Biochemist: A loop tyrosine sits beside an aspartate at this site on UreE, the urease accessory protein of Corynebacterium glutamicum.

The target's sequence is: MIITAIDTNIYDQPEFVEGRDVIGVRFEDLVLDKRIQRVALSGGEELGLRLNHGHPILREGDVLKADDKTVFVVEIIPTDVLVITPSDIHQMGFVAHSLGNRHLPAQFSKPGELTEKAAMIVQYDHTVVSFLDDHDIEYQRTELVPPIPFRHSGHTH

The starting minibinder, of 90 residues, is: SEKAKEEFQRALKLAQVYVPRNLDPGASAEARESFGRFLKRITNPAALQGVISKKSKEILIGMLTALAEAEKNPELKAKFEELLEFVKSQ

The predicted pose of the binder on its target:
Amino acid sequence: MIITAIDTNIYDQPEFVEGRDVIGVRFEDLVLDKRIQRVALSGGEELGLRLNHGHPILREGDVLKADDKTVFVVEIIPTDVLVITPSDIHQMGFVAHSLGNRHLPAQFSKPGELTEKAAMIVQYDHTVVSFLDDHDIEYQRTELVPPIPFRHSGHTH
Amino acid sequence: SEKAKEEFQRALKLAQVYVPRNLDPGASAEARESFGRFLKRITNPAALQGVISKKSKEILIGMLTALAEAEKNPELKAKFEELLEFVKSQ
């Protein structure tokens, strides 16, 4: 079965799932922008995605397949991350520069978006934990579906 | 932020549409497990501290209580109970 478009998202149309079994089809963050890919469903069926060039990246709750009993939706696998909350802008500058020199992809949130303080979010790495501990920088390890997917690695030299 | 509040409320509304099917003994184990993962994600500690109201907390407690009481699979039941205790502590 080949899917060329995704027209429905259950967050936009919650009633779509009423009375149906809703099954999350799990995707890694890194594949959300792949327009052409194979997706395995439970029970052994395989779906082919062949989406147009202009198609938005896959979102949580996008409907892949549905019948009168069952809805299969995109479920984004949560990422194991460090949510870093430096005490002030000077410390944030220090952390962002230090970790940026390691070419680590990062996201930033404003105060009140994810945490009370501004945060830097990176994938979990034990060496980053050691760095943060060595400099008494506050952080929390957790699993998140980031509001915006981590960008693909690129040159940041 | 206003965007984070909107996203949580949309997720909570969706959860409320899910609950009747997930309490039905005819619901598949896979669907109930998917719902468990969904509830775990929307009750993430970082997300809750910024956006959950007292009313939303009561709604989550009610759902998780009903799901934990209805669930026959001991592992999934324990997950609902764990989430329930976490939400109560917030």
């Amino acid at each position: 079965m080949i899917i060329t478009a995704i027209d429905t998202n259950i967050y936009d149309q919650p009633e779509f799932v009423e009375g149906r079994d809703v099954i999350g089809v799990r995707f890694e963050d890194l594949v959300l922008d792949k327009r052409i890919q194979r997706v395995a469903l439970s029970g052994g069926e395989e779906l082919g995605l062949r989406l147009n060039h202009g198609h938005p990246i896959l979102r949580e709750g996008d409907v892949l397949k549905a019948d009168d009993k069952t809805v299969f939706v995109v479920e984004i696998i949560p990422t194991d991350v460090l949510v870093i909350t430096p005490s002030d802008i000077h410390q944030m500058g220090f952390v962002a520069h230090s970790l940026g020199n390691r070419h680590l992809p990062a996201q930033f949130s404003k105060p009140g978006e994810l945490t009370e303080k501004a945060a830097m979010i990176v994938q979990y790495d034990h060496t980053v934990v050691s760095f943060l501990d060595d400099h008494d920088i506050e952080y929390q390890r957790t699993e998140l579906v980031p509001p915006i997917p981590f960008r693909h690695s690129g040159h940041t030299h | 932020s206003e965007k984070a509040k909107e996203e949580f409320q949309r997720a909570l509304k969706l959860a409320q549409v899910y609950v009747p099917r997930n309490l039905d003994p005819g619901a598949s184990a896979e669907a109930r497990e998917s719902f468990g993962r969904f509830l775990k994600r929307i009750t993430n500690p970082a997300a809750l501290q910024g956006v959950i109201s007292k009313k939303s907390k009561e709604i989550l407690i009610g759902m998780l209580t009903a799901l934990a009481e209805a669930e026959k699979n001991p592992e999934l039941k324990a997950k609902f109970e764990e989430l329930l205790e976490f939400v109560k502590s917030q």

How do they meet?

Structural biologist: All structures and outcomes here are computed, not measured. The binder's first helix lies against that tyrosine, target Tyr11, and nearby Pro14. A binder loop hydrogen-bonds to target Asp21, and the second helix crosses target Ile23, pairing arginines with target Glu60 and Glu75.

Biochemist: If the binder carries arginine 21 to glycine and alanine 27 to lysine, does binding strengthen?

Structural biologist: No, it is predicted to weaken greatly. Binder Arg21 originally rests against target Gly19 and Arg20 and salt-bridges Asp21, which binder Ala27 grazes. The mutant cannot be placed reliably, so neither edit can be singled out.

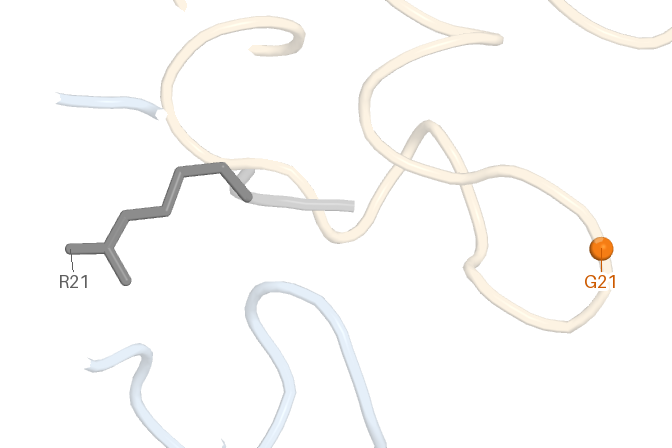
Arginine 21 to glycine, with the old binder overlaid on the new pose, the old side chain gray, the new residue orange, and target residues, elsewhere blue, too distant to draw. The close-ups each come from a single predicted structure, whose polar contacts are dashed; the text goes by what most predictions agree on, which may be fewer bonds.

Biochemist: Is arginine 10 to lysine, with arginine 21 to histidine and lysine 55 to glutamate, better, worse or the same?

Structural biologist: About the same by prediction, so the start stays. Binder Lys10 loses arginine's bonds to target Tyr11 and Asp12, while binder His21 replaces the salt bridge to target Asp21 with hydrogen bonds. Binder position 55 makes no lasting contact.

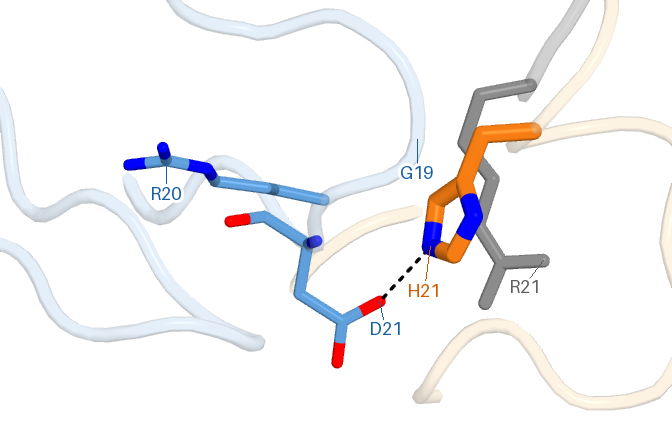
Arginine 21 to histidine, beside target Gly19, Arg20 and Asp21.

Biochemist: Keep or cut tyrosine 18 to isoleucine, arginine 21 to histidine and alanine 27 to valine?

Structural biologist: Keep; predicted binding improves slightly, making this the best design so far. Binder Ile18 covers target Val17 and Val22 as tyrosine does, and binder Val27 still only brushes the target. Binder His21 hydrogen-bonds to target Gly19 and Asp21, but it also appears in the previous mutant, so credit is uncertain.

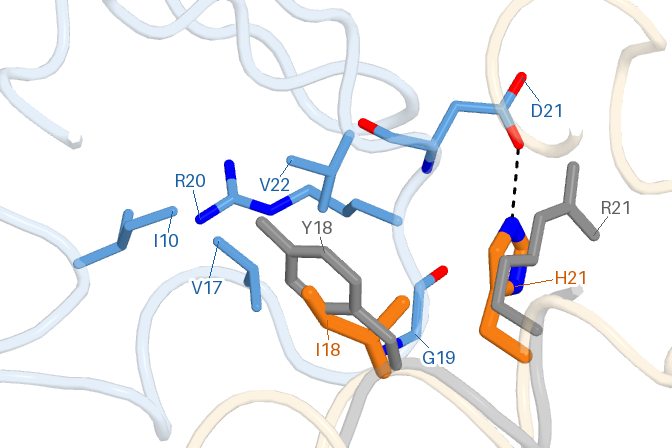
Arginine 21 to histidine and tyrosine 18 to isoleucine, near target Val17, Gly19, Asp21 and Val22.

Biochemist: Would leucine 23 to methionine and isoleucine 52 to leucine strengthen that design's binding?

Structural biologist: No, computed binding stays about level, and both are dropped. Neither position steadily touches the target, before or after.

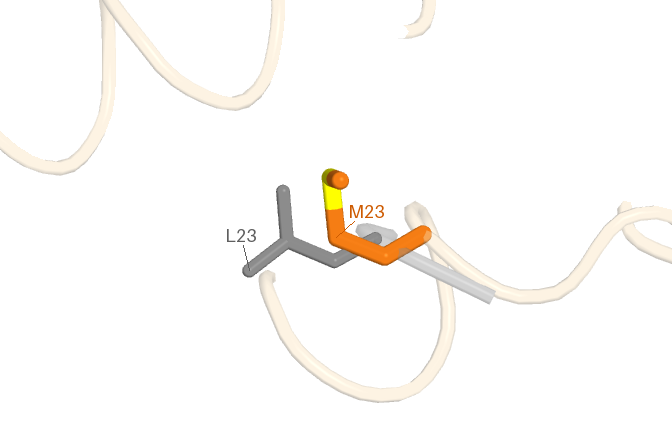
Leucine 23 to methionine, with no target residue near enough to draw.

Biochemist: How does serine 1 to asparagine with serine 28 to asparagine compare?

Structural biologist: Much the same in the prediction, so neither stays. Binder Asn28 loses serine's hydrogen bonds to target Asp21, and binder Asn1 loses a faint touch on target Gly112. New first-helix packing against target Ile148 and Phe150 may compensate.

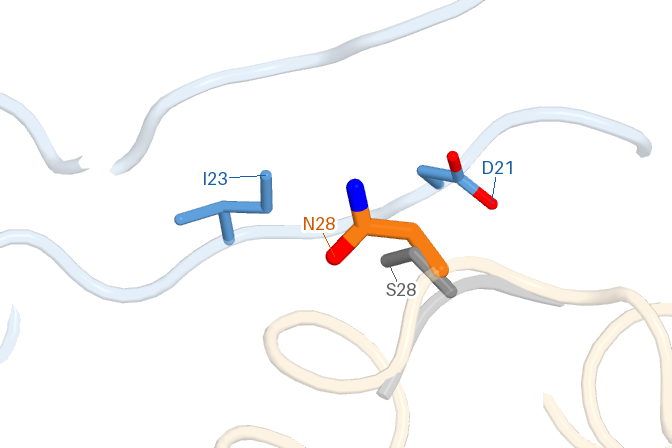
Serine 28 to asparagine, beside target Asp21 and Ile23.

Biochemist: What is your call on proline 45 to arginine and lysine 54 to glutamate?

Structural biologist: Keep both; modelled binding improves. Binder Arg45 only skims target Leu114 and Val145, and binder Glu54 stays clear, so their contacts explain little. Removing a proline may settle the second helix, where Arg41 gains packing against target Glu75 and Pro78, but neither edit is isolated.

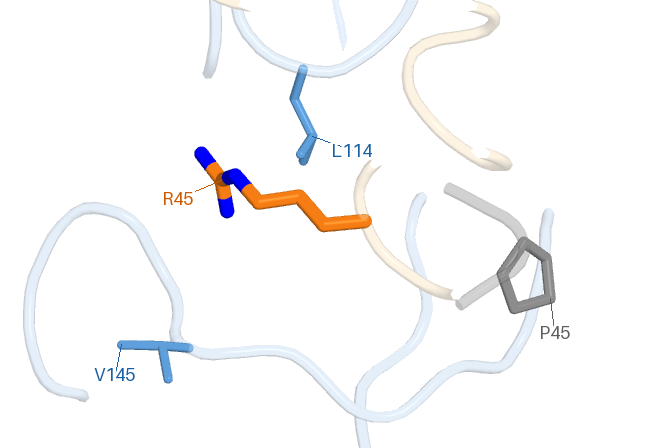
Proline 45 to arginine, near target Leu114 and Val145, with the old binder overlaid on the new pose.

Biochemist: With alanine 31 to methionine and arginine 41 to tryptophan, does binding get stronger?

Structural biologist: No, expected binding falls sharply, and both are rejected. Binder Ala31 sits against target Asp21, and binder Arg41 bridges target Glu60 and Glu75. The mutant has no trustworthy pose; crowding and lost charge pairing are both plausible causes.

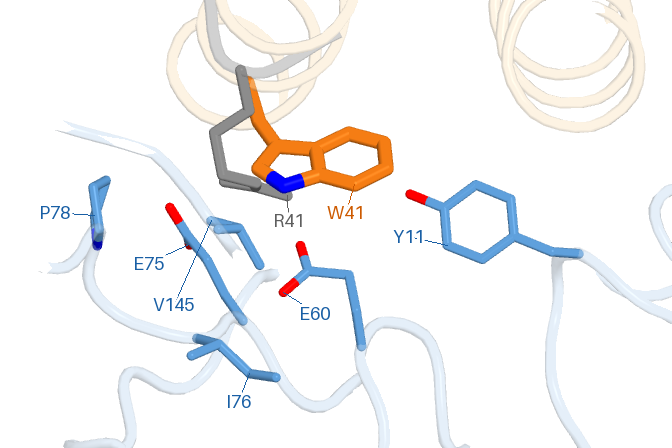
Arginine 41 to tryptophan, among target Tyr11, Glu60, Glu75 and Pro78.

Biochemist: Is leucine 14 to tryptophan with leucine 48 to tyrosine better or worse?

Structural biologist: Worse, by prediction, so both leucines stay. Binder Tyr48 adds packing and a hydrogen bond to target Gln140, but binder Trp14 loses target Ile10, and its helix neighbours lose packing too. Tryptophan may be too bulky there, though tyrosine could share the blame.

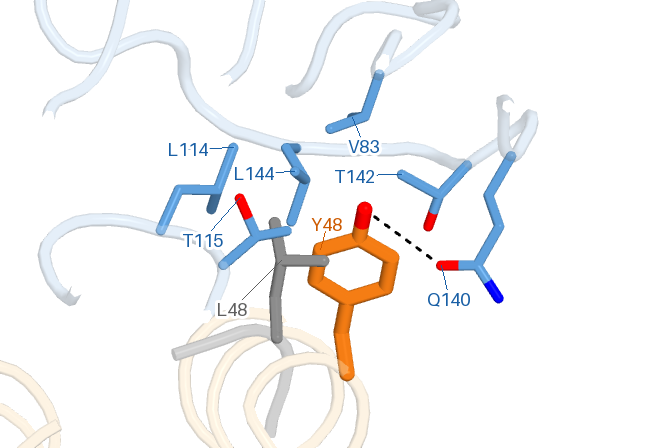
Leucine 48 to tyrosine, among target Val83, Leu114, Gln140 and Thr142.

Biochemist: Keep, cut or indifferent on histidine 21 to leucine and glutamate 30 to threonine?

Structural biologist: Indifferent; computed binding is flat, and neither carries forward. Binder Leu21 trades hydrogen bonds with target Asp21 for packing against target Val17. Binder Thr30 retains target Ile23 but loses the bond to Ser42. Those polar contacts seem replaceable.

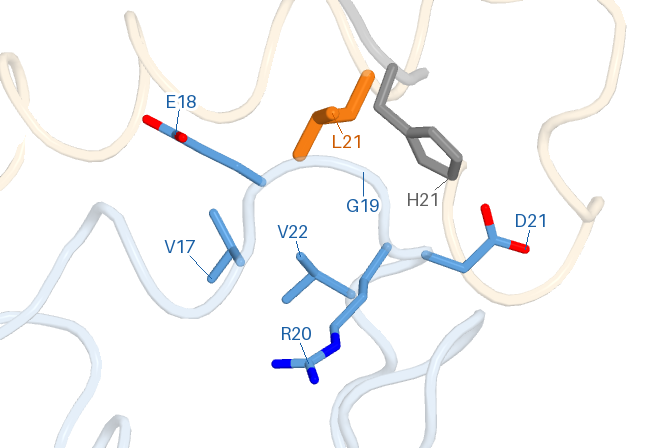
Histidine 21 to leucine, beside target Val17 through Val22.

Biochemist: Would arginine 10 to lysine and serine 34 to aspartate tighten binding?

Structural biologist: No, predicted binding hardly moves, so neither is kept. Binder Lys10 loses packing against target Tyr11 but this time holds the salt bridge to Asp12. Binder Asp34 preserves serine's contacts with target Ile23 and Gly24, despite approaching the like-charged target Glu75.

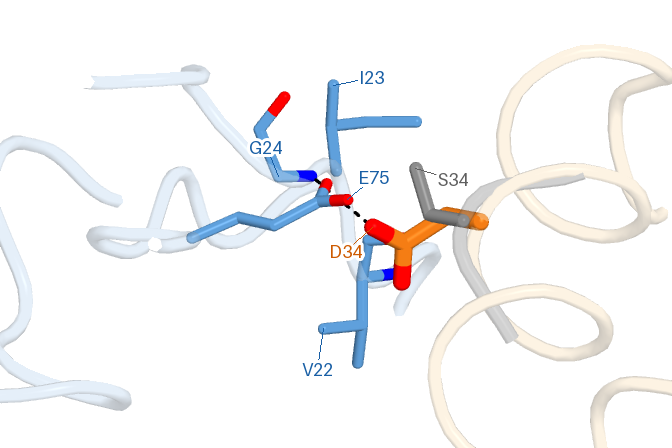
Serine 34 to aspartate, near target Ile23, Gly24 and Glu75.

Biochemist: How does glutamate 6 to arginine with leucine 48 to valine compare?

Structural biologist: Slightly better in the prediction, and it becomes the best design so far. Binder Val48 keeps target Leu114 while exchanging Val83 and Thr115 for Thr142. Binder position 6 has no stable contact either way, though its charge reversal might contribute.

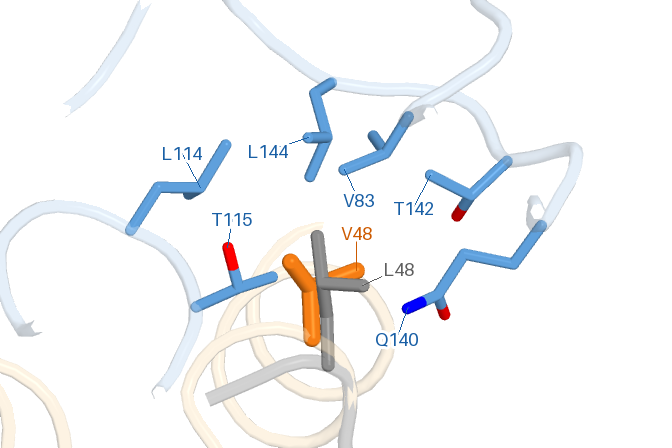
Leucine 48 to valine, among target Val83, Leu114, Thr115 and Thr142.

Biochemist: Your call on arginine 37 to asparagine and valine 48 to serine?

Structural biologist: Cut; modelled binding worsens greatly. Binder Asn37 loses the salt bridge to target Glu75, and binder Ser48 lets go of target Leu114 and Thr142. Charge pairing and nonpolar packing vanish together, so either loss could be responsible.

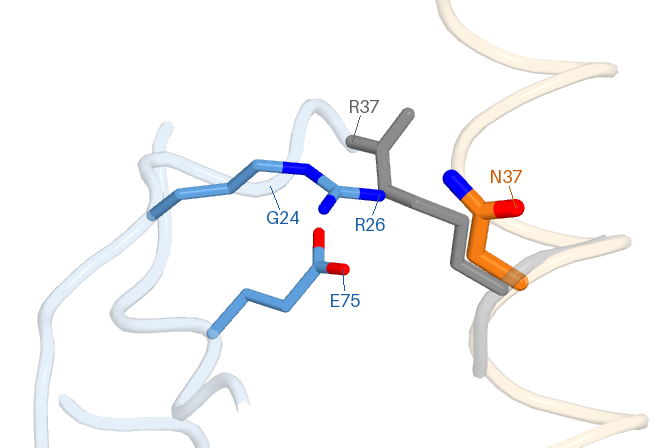
Arginine 37 to asparagine, near target Gly24, Arg26 and Glu75.

Biochemist: Does binding strengthen with threonine 65 to serine and leucine 84 to alanine?

Structural biologist: No, it is expected to stay about the same, and neither is adopted. These positions lie in the binder's third and fourth helices, without persistent target contact in either form.

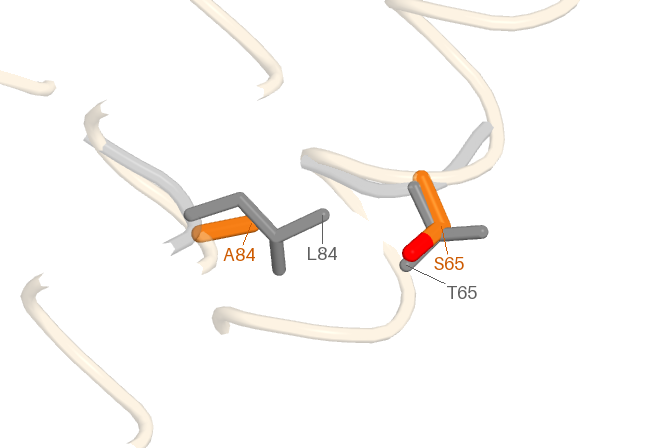
Threonine 65 to serine and leucine 84 to alanine, with no target residue within drawing range.

Biochemist: Is lysine 40 to alanine, with asparagine 44 to serine and valine 48 to leucine, better, worse or the same?

Structural biologist: About the same, as computed, so the best design so far stands. Binder Ala40 loses a salt bridge to target Glu143, and binder Ser44 shifts a hydrogen bond from that residue's backbone to target Thr142. Binder Leu48 additionally reaches target Val83 and Gln140, perhaps offsetting the loss.

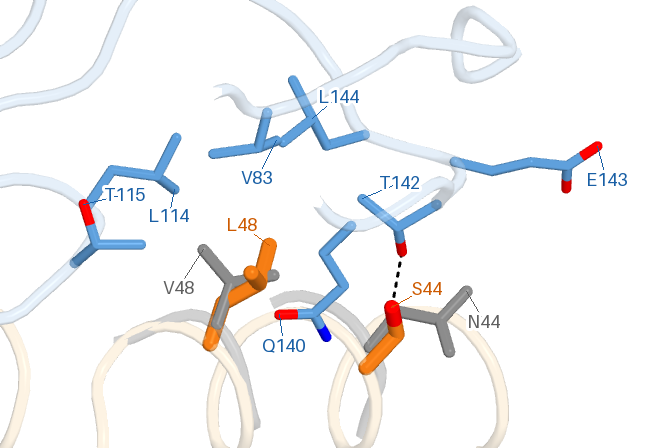
Valine 48 to leucine and asparagine 44 to serine, near target Val83, Leu114, Thr142 and Glu143.

Biochemist: Keep or cut serine 34 to tyrosine and glutamine 49 to tyrosine?

Structural biologist: Cut; predicted binding is far weaker. Binder Ser34 hydrogen-bonds to the backbone of target Gly24, and binder Gln49 leans on target Leu114. The mutant's placement is too uncertain to read contacts. Since aspartate is tolerated at binder position 34, a ring may simply be too large, but neither edit is tested alone.

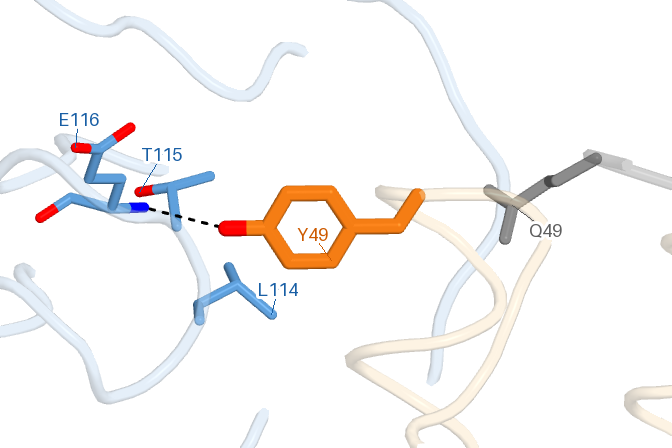
Glutamine 49 to tyrosine, near target Leu114, Thr115 and Glu116, with the old binder overlaid on the new pose.

Biochemist: Which design is best overall?

Structural biologist: The one that gains Arg6, Ile18, His21, Val27, Arg45, Val48 and Glu54. It is predicted to bind far better than the start, with a confidently modelled interface.

Its sequence is: SEKAKREFQRALKLAQVIVPHNLDPGVSAEARESFGRFLKRITNRAAVQGVISEKSKEILIGMLTALAEAEKNPELKAKFEELLEFVKSQ

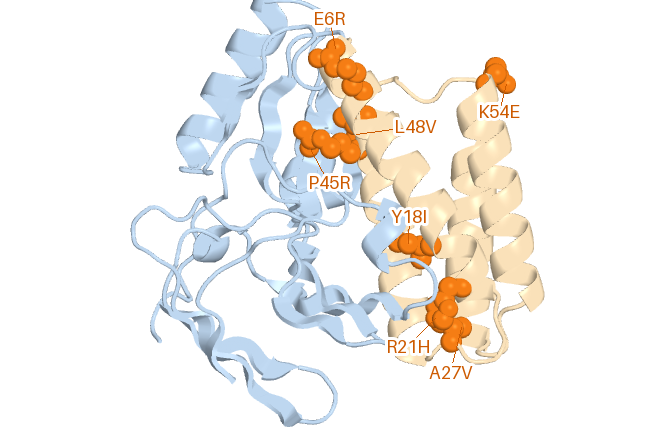
The final complex, with the target pale blue, the binder pale orange and side chains differing from the start as orange spheres.

Biochemist: So what does this target want from a binder?

Structural biologist: The predictions favor binder Arg37 and Arg41 facing the acidic patch of target Glu60 and Glu75. They also favor moderate aliphatic side chains: binder Leu14 against target Ile10, Tyr11 and Pro14, binder Ile18 against target Val22, and valine or leucine at binder position 48 against target Leu114.

Small binder residues at 31 and 34 suit the target strand from Asp21 to Gly24. Binder position 21 accepts histidine, arginine or leucine, position 10 accepts arginine or lysine, and replacing proline at 45 may help.

The cautions are inferences from combined edits: avoid added bulk at binder positions 14, 31, 34 and 49, glycine at 21 together with lysine at 27, serine or tyrosine at 48, and removing the positive charge at 37 or 41.